The target is subunit RPABC3 of DNA-directed RNA polymerases I, II, and III, from asterids.

Target sequence: MAQLYFDDVIKVHEIDDKKYDKVSRIKAQSEELDMSLVLDVNTEIYPICVKDRFRMVLSKSLYPDGSAVTELNPQDQKKSLADKFEYVMHGLLYKMSEDTSGRDPSAEVYISFGGLQMMLKGNPTKIGKYNVDEKLFLLMRRL

Starting nanobody, numbered sequentially along the chain: DVQLVESGGGLVQPGGSLRLSCAASESISRMFAMAWYRQGPGEQRELVAVIYSSGSTSYADSVKGRFTISRDNAKNMVYLLMSNLRPEDTAVYYCNRGDDDPWGQGTQVTVSS

Backbone model:
Amino acid sequence: MAQLYFDDVIKVHEIDDKKYDKVSRIKAQSEELDMSLVLDVNTEIYPICVKDRFRMVLSKSLYPDGSAVTELNPQDQKKSLADKFEYVMHGLLYKMSEDTSGRDPSAEVYISFGGLQMMLKGNPTKIGKYNVDEKLFLLMRRL
Amino acid sequence: DVQLVESGGGLVQPGGSLRLSCAASESISRMFAMAWYRQGPGEQRELVAVIYSSGSTSYADSVKGRFTISRDNAKNMVYLLMSNLRPEDTAVYYCNRGDDDPWGQGTQVTVSS
């Protein structure tokens, strides 16, 4: 069974494109999970505007049955999860932390996609599946 | 999927104590957070306590000072020590690492004179 760690619609409310020439840092909020997101995106190839909405997925595998992508056993006849999306990155979950000092506790998840950074922040009960050192695919499709 | 089995519930008088146990089918040492929830009669399930891999904890206001969550990575167990129990603590108690995993059967705690 495919392991979806995140599947929600995000809405972009801020873009910073001055730090890097081909990369923009977006800030967005998820609609159902109520998580905040900071994400670096290659906006040279995937342009993004404030108020854009995307379906965003974090998944362990590109295949619905959970099978891994291997060079020895390609799944040419199976539909990849990536076929339904426009922008795909593969990265490493390298840090998780909690903040219990405020009124409501929060948890943060950090993923690096070859140097492009992602941070998800929200209710600790929404990140129960996430583990440090896991590799995840980020998939996005404009709505 | 992780399977979690709750136990240790029972009938207790007001002011009494109980220790609930949660046995996990996978190692809890790799889990970022484990939590206890409860659901009273006709009520929605509510978060009671969380313990993080760092050892940090958080509690619902209604149980602060009375309940203690703990974990034993060697035994693969999470515990909820409940003290000074009140009738309003009556509920089915569940453990889970997050609310997107399947829920177990839970364990009934009944506080009644």

Every structure described here, like every gain, loss or neutral outcome, was computed rather than measured.

## Mutant 1: Met31Ser

Met31Ser, in the binder's CDR1, was expected to hurt badly. Met31 had only grazed target Asn131, yet with serine the nanobody could not be placed reliably on the target. So slight a contact did not explain the loss, although the methionine may have supported the shape of its loop.

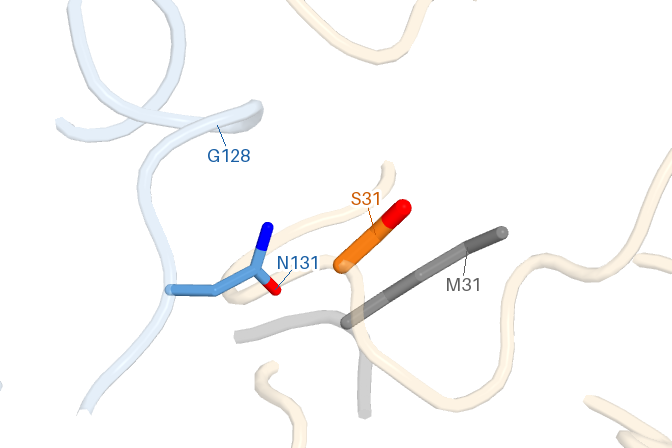
Met31Ser near target Gly128 and Asn131, with the old side chain in gray, the new one in orange and target residues in blue. In every panel, a dashed line is a polar contact in that particular model; some don't hold up in repeat predictions, and the text doesn't count them.

## Mutant 2: Phe32Tyr/Ser58Leu

Together, Phe32Tyr/Ser58Leu were predicted to hurt severely. Binder Phe32 had rested on target strand residues Met96, Ser97, Glu98 and Ala107 and on helix residue Ile127, while Ser58 in CDR2 lay against target Pro105. No dependable complex emerged. Either an added hydroxyl or a bulkier leucine could have crowded these sites.

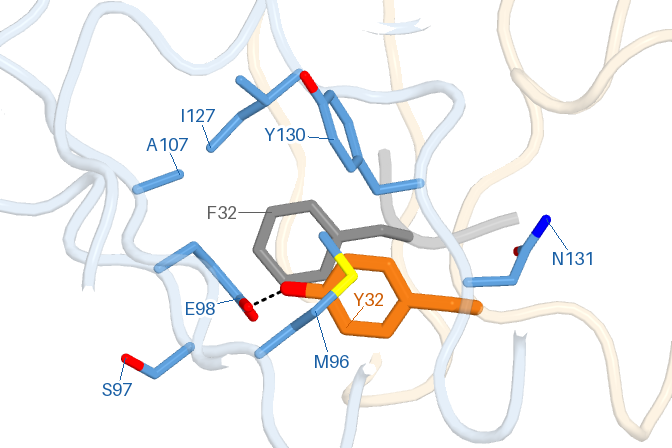
Phe32Tyr among target Met96, Ser97, Glu98, Ala107 and Ile127.

## Mutant 3: Arg30Lys/Ser54Tyr

Arg30Lys/Ser54Tyr was expected to hurt greatly. Binder Arg30 had only brushed target Asn131, whereas Ser54 in CDR2 had hydrogen-bonded to target Glu98. The mutant had no convincing binding mode. Since lysine kept the positive charge, the large ring at 54 was the likelier cause, though it was not tested alone.

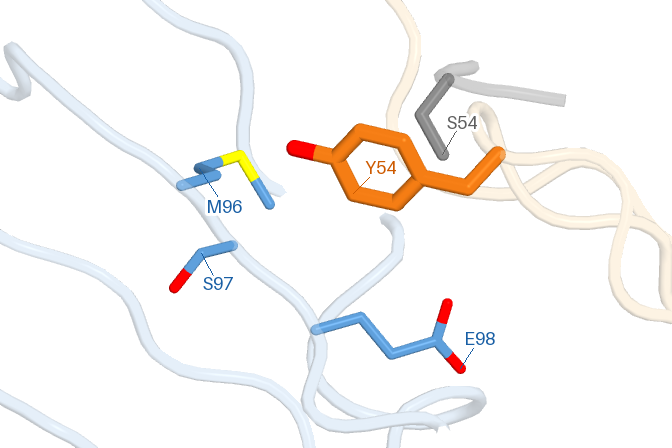
Ser54Tyr beside target Met96, Ser97 and Glu98.

## Mutant 4: Ser54Asp/Ser58Arg

The CDR2 pair Ser54Asp/Ser58Arg was predicted to hurt heavily. The serines had met target Glu98 and Pro105 respectively, and without them the binder's placement became uncertain. Aspartate would put a negative charge beside a glutamate, and arginine might not fit where a serine had sat.

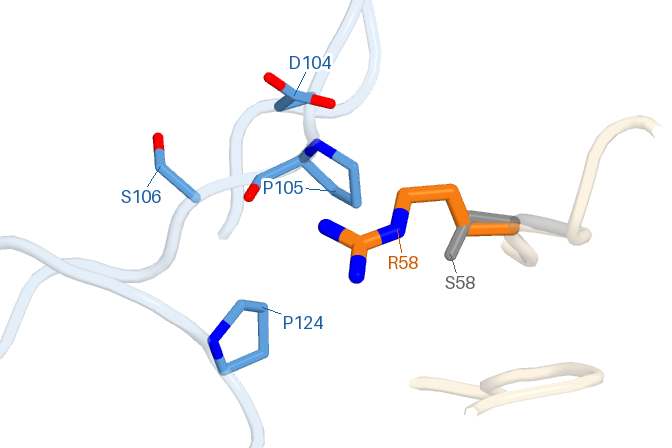
Ser58Arg laid onto the parent's pose, near target Asp104, Pro105, Ser106 and Pro124.

## Mutant 5: Arg30Phe/Asp99Thr

Arg30Phe/Asp99Thr was expected to hurt. In CDR3, Asp99 had held the target helix through a backbone-to-backbone hydrogen bond with Thr125 and a salt bridge with Lys126. The mutant docked differently, with Phe30 against target Leu62 and Tyr63, and Thr99 just reaching target Asn42. The lost charge, the new aromatic ring or both may have driven the move.

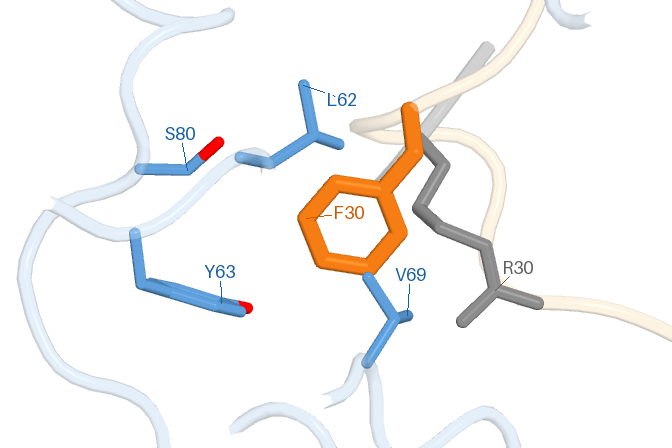
Arg30Phe near target Leu62 and Tyr63, with the old binder laid onto the new pose.

## Mutant 6: Ser56Val/Asp99Lys

The prediction for Ser56Val/Asp99Lys was that it would hurt sharply. No trustworthy arrangement of the chains was found. Valine lacked the hydroxyl of Ser56, which had hydrogen-bonded to target Glu98, and lysine at 99 would face target Lys126 with a like charge. Either could have accounted for the loss.

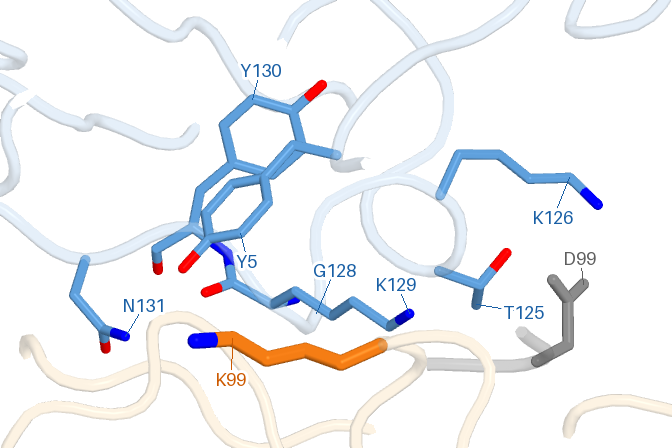
Asp99Lys laid onto the parent's pose, near target Thr125, Lys126 and Lys129.

## Mutant 7: Tyr52Gly

On its own, Tyr52Gly was expected to hurt severely. This CDR2 ring had lain against target Glu98, Thr100 and Pro124, and without it the complex could not be modelled with confidence. Glycine removes packing surface and loosens the backbone, so the ring was probably an important support.

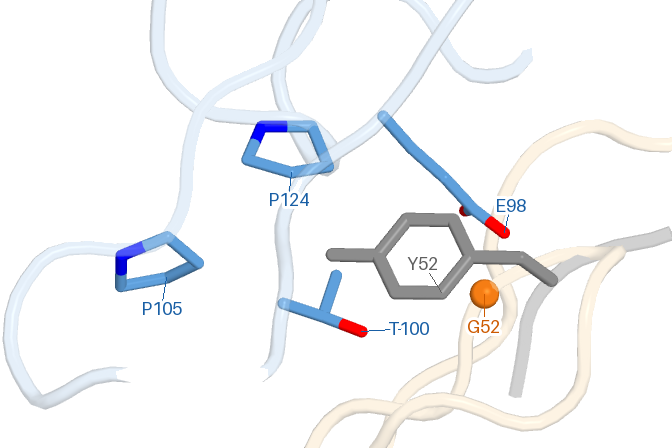
Tyr52Gly facing target Glu98, Thr100, Pro105 and Pro124.

## Mutant 8: Tyr52Phe/Gly98Asp

Tyr52Phe/Gly98Asp was expected to help, and this mutant became the parent sequence. Phe52 kept the tyrosine's contacts and also reached target Pro105. Binder Gly98 had only skimmed target Thr125 and Gly128, but Asp98 nestled against target Gly128 and Lys129, hydrogen-bonded to their backbone and formed a salt bridge with Lys129.

Elsewhere, binder Asp99 gained a hydrogen bond to target Thr125 and binder Asp100 a salt bridge with target Lys129, while framework Leu47 lost touch with Thr125. Both edits made chemical sense, but this mutant could not apportion the credit.

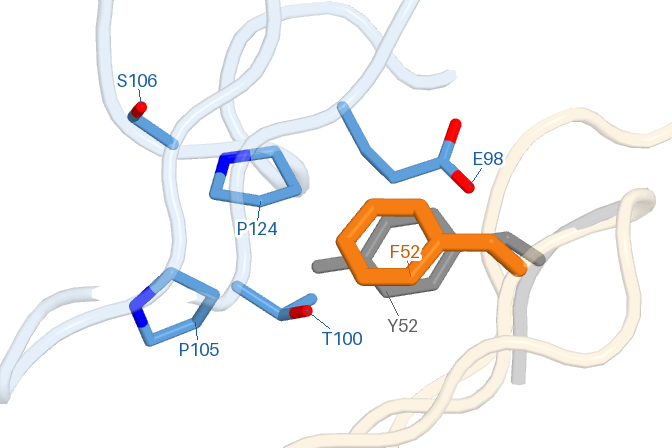
Tyr52Phe facing target Glu98, Thr100, Pro105 and Pro124.

## Mutant 9: Phe52Tyr/Asp98Lys

Relative to the new parent sequence, Phe52Tyr/Asp98Lys was predicted to hurt badly. The binder no longer took up a well-defined position. Lysine at 98 would replace attraction to target Lys129 with repulsion, but the restored hydroxyl at 52 could also have been responsible.

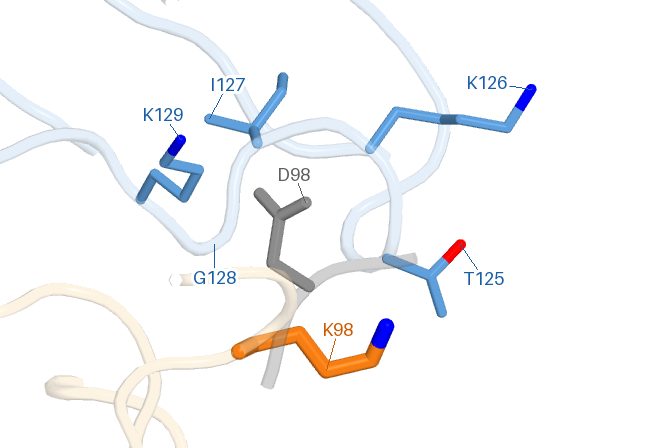
Asp98Lys beside the target stretch from Thr125 to Lys129.

## Mutant 10: Phe52Tyr

The single reversion Phe52Tyr was expected to hurt greatly. Tyrosine still met target Glu98, Thr100 and Pro124, but no longer Pro105. Target Lys129 also lost its backbone hydrogen bond with binder Asp98 and its salt bridge with binder Asp100. Phenylalanine therefore mattered in its own right, at least alongside Asp98, perhaps because a hydroxyl shifted the way the binder sat.

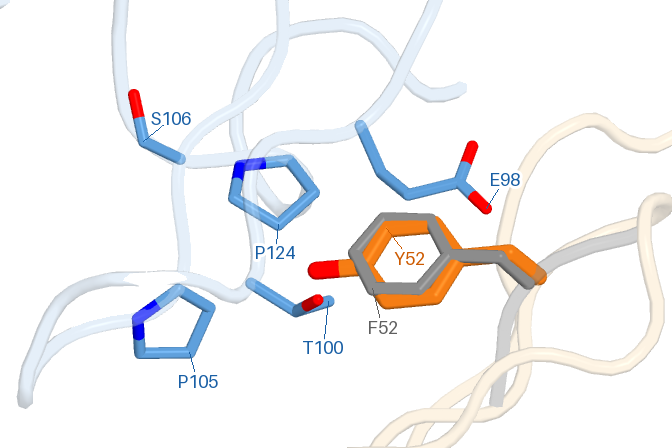
Phe52Tyr near target Glu98, Thr100, Pro105 and Pro124.

## Mutant 11: Thr57Gln

Thr57Gln was expected to make little difference and was not carried forward. Both side chains at this CDR2 position made only glancing contact with target Thr100, which suggested a tolerant spot at the rim of the interface. Binder Arg97 stopped packing against target Gly128, at no evident cost.

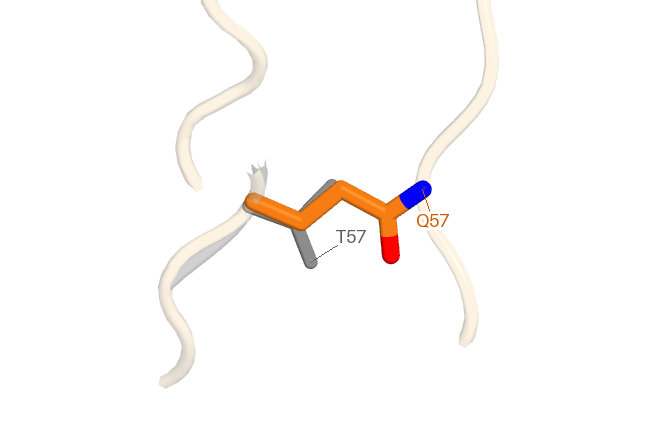
Thr57Gln, with no target residue close enough to be drawn.

## Mutant 12: Ala33Leu

In CDR1, Ala33Leu was predicted to help, and it joined the parent sequence. Alanine had scarcely reached target Pro124, whereas leucine pressed against both Pro124 and Gly128, probably filling spare room beside the helix. Binder Leu47 also regained target Thr125. The gain came even though binder Phe32 lost contact with target Ile127, and binder Arg97 lost its packing and hydrogen bond with target Gly128.

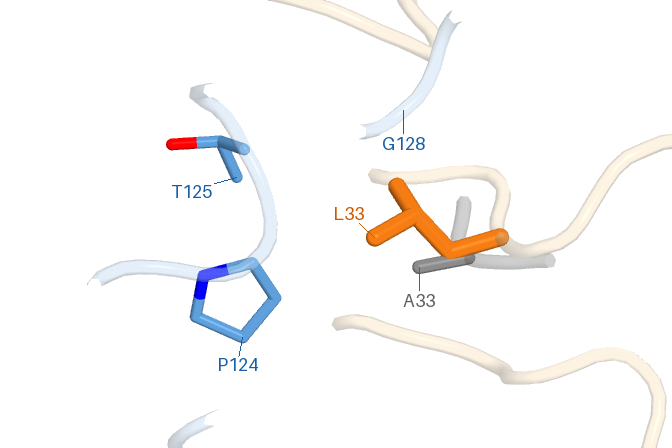
Ala33Leu beside target Pro124, Thr125 and Gly128.

## Mutant 13: Phe32Gly/Leu33Tyr

Phe32Gly/Leu33Tyr was expected to hurt heavily. No reliable complex was obtained. Glycine removed the ring that had covered the target strands around Met96 and Ala107, and tyrosine may have been too large for leucine's place by target Pro124 and Gly128. An aromatic ring one position along was apparently no substitute.

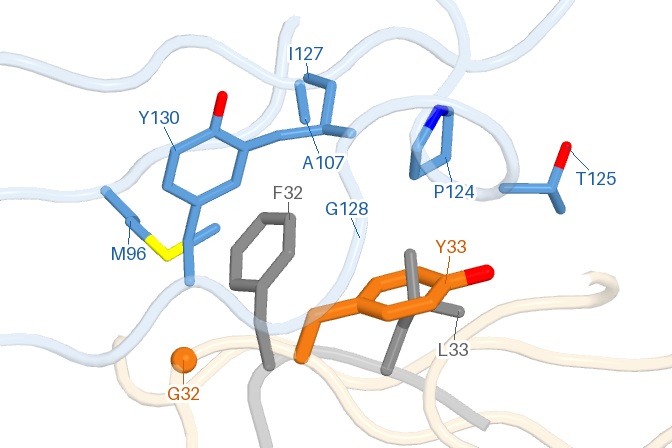
Phe32Gly/Leu33Tyr near target Met96, Ala107, Pro124, Ile127 and Gly128.

## Mutant 14: Ser56Ala/Asp98Ala

Ser56Ala/Asp98Ala came out as roughly neutral in the prediction, so the parent sequence stayed. Ala56 gave up the hydrogen bond to target Glu98. Binder Ala98 still lay against target Gly128 and Lys129 but no longer bonded to their backbone, and framework Tyr37 lost contact with target Thr125. These hydrogen bonds thus seemed dispensable, unless the edits offset each other.

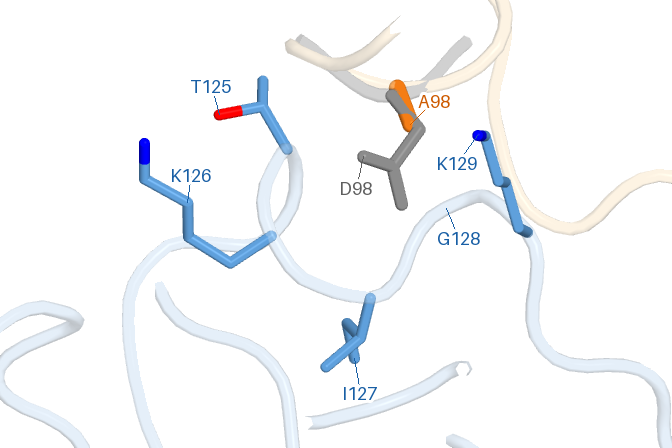
Asp98Ala near target Thr125, Gly128 and Lys129.

## Mutant 15: Phe52Ala/Asp98Ser

Combined, Phe52Ala/Asp98Ser were predicted to hurt severely. The binder's position on the target was left unresolved. Because a small residue at 98 had just been tolerated, suspicion fell mainly on the loss of the ring that had spanned target Glu98, Thr100, Pro105 and Pro124.

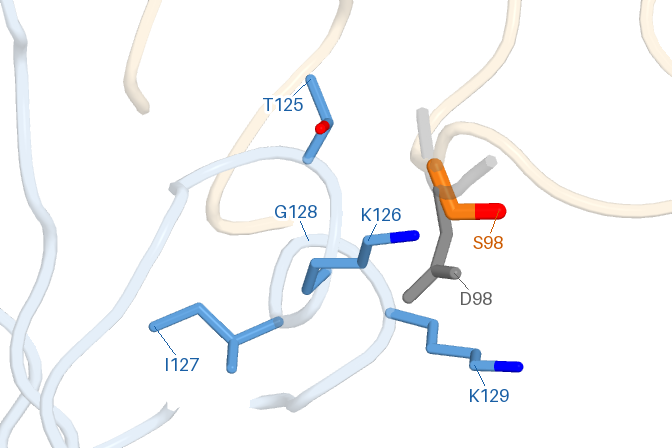
Asp98Ser beside the target stretch from Thr125 to Lys129.

## Mutant 16: Phe32Ser

Phe32Ser was expected to hurt badly. A small polar side chain could hardly replace the ring's broad contact with target Met96, Ser97, Glu98 and Ala107, and no credible docking remained. As a lone edit, it pointed directly to Phe32 as an anchor.

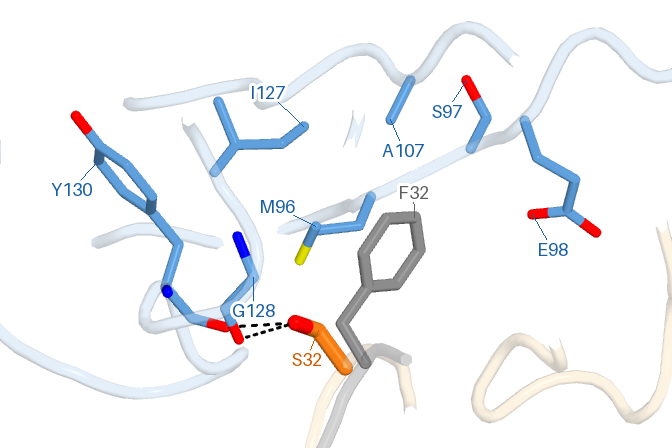
Phe32Ser among target Met96, Ser97, Glu98 and Ala107.

## Mutant 17: Phe32His

Phe32His was predicted to hurt greatly. Histidine stayed against target Met96 and Ser97 but lost Glu98 and Ala107, and neighbouring binder Leu33 came away from target Gly128. A flat ring alone was apparently not enough, and the site seemed to need phenylalanine's size and nonpolar character.

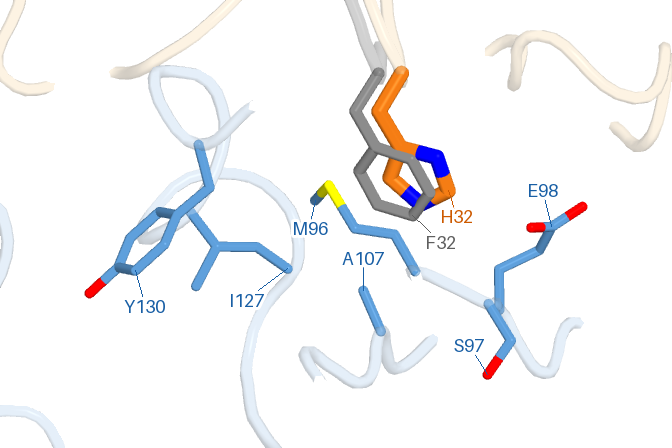
Phe32His among target Met96, Ser97, Glu98 and Ala107.

## Mutant 18: Thr57Arg/Asp101Tyr

Thr57Arg/Asp101Tyr was expected to help, and both edits were kept. Arg57, like threonine, only brushed target Thr100. In CDR3, Tyr101 traded aspartate's salt bridge with target Lys129 for packing against that residue, whose long hydrocarbon stem can suit an aromatic ring.

Binder Phe32 regained target Ile127, binder Arg97 hydrogen-bonded to target Asn131, and binder Asp98 reached target Thr125. Packing was lost between binder Tyr37 and target Thr125, and between binder Asp99 and target Lys126. The contacts changed more at 101 than at 57, but neither edit was tested alone.

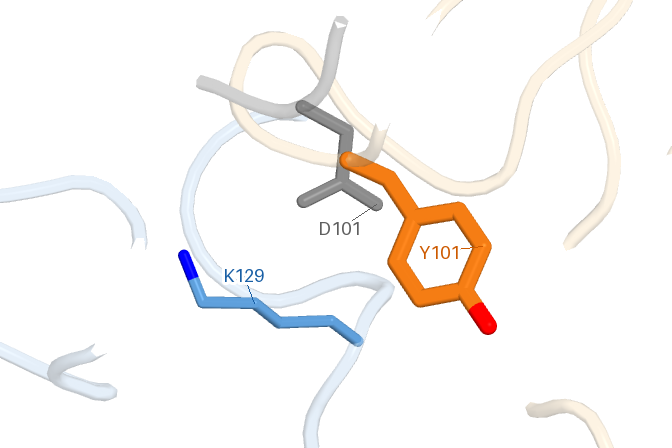
Asp101Tyr beside target Lys129.

## The resulting design

Mutant 18 was the best overall. It carried Ala33Leu/Tyr52Phe/Thr57Arg/Gly98Asp/Asp101Tyr and was predicted to be far better than the start, with a confidently modelled interface.

Final sequence: DVQLVESGGGLVQPGGSLRLSCAASESISRMFLMAWYRQGPGEQRELVAVIFSSGSRSYADSVKGRFTISRDNAKNMVYLLMSNLRPEDTAVYYCNRDDDYPWGQGTQVTVSS

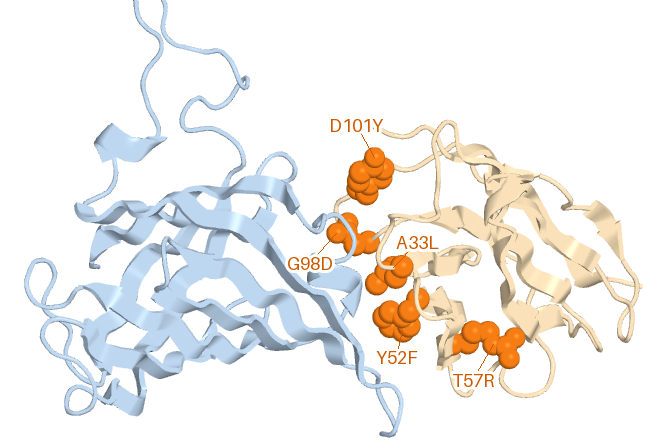
The whole final complex, with the target in pale blue, the binder in pale orange and side chains that differ from the start as orange spheres.

## What this target wants from a binder

The predictions favored a closely fitted nonpolar core, and single edits supported each part of it. Binder Phe32 covered the target strands and Ile127, Leu33 lay against target Pro124 and Gly128, and Phe52 met target Glu98, Thr100 and Pro124.

Around that core, the favored design kept small serines at binder positions 54, 56 and 58, facing target Glu98 and Pro105. Its CDR3 set Asp99 against target Thr125 and Lys126, and Arg97, Asp98 and Tyr101 around target Lys129. From the framework, Leu47 touched target Thr125 and Asp61 formed a salt bridge with target Arg103. The evidence here was weaker, since these positions were edited only in pairs or not at all. Alanines at 56 and 98 were tolerated together, and position 57 accepted longer polar side chains.

The predictions argued against smaller or more polar residues at binder position 32, against removing the ring at 52 or adding a hydroxyl to it, and against serine in place of Met31, despite that residue's slight contact. More tentatively, they disfavored bulk at 54 or 58, negative charge at 54, and positive charge at 98 or 99, opposite the target's lysines.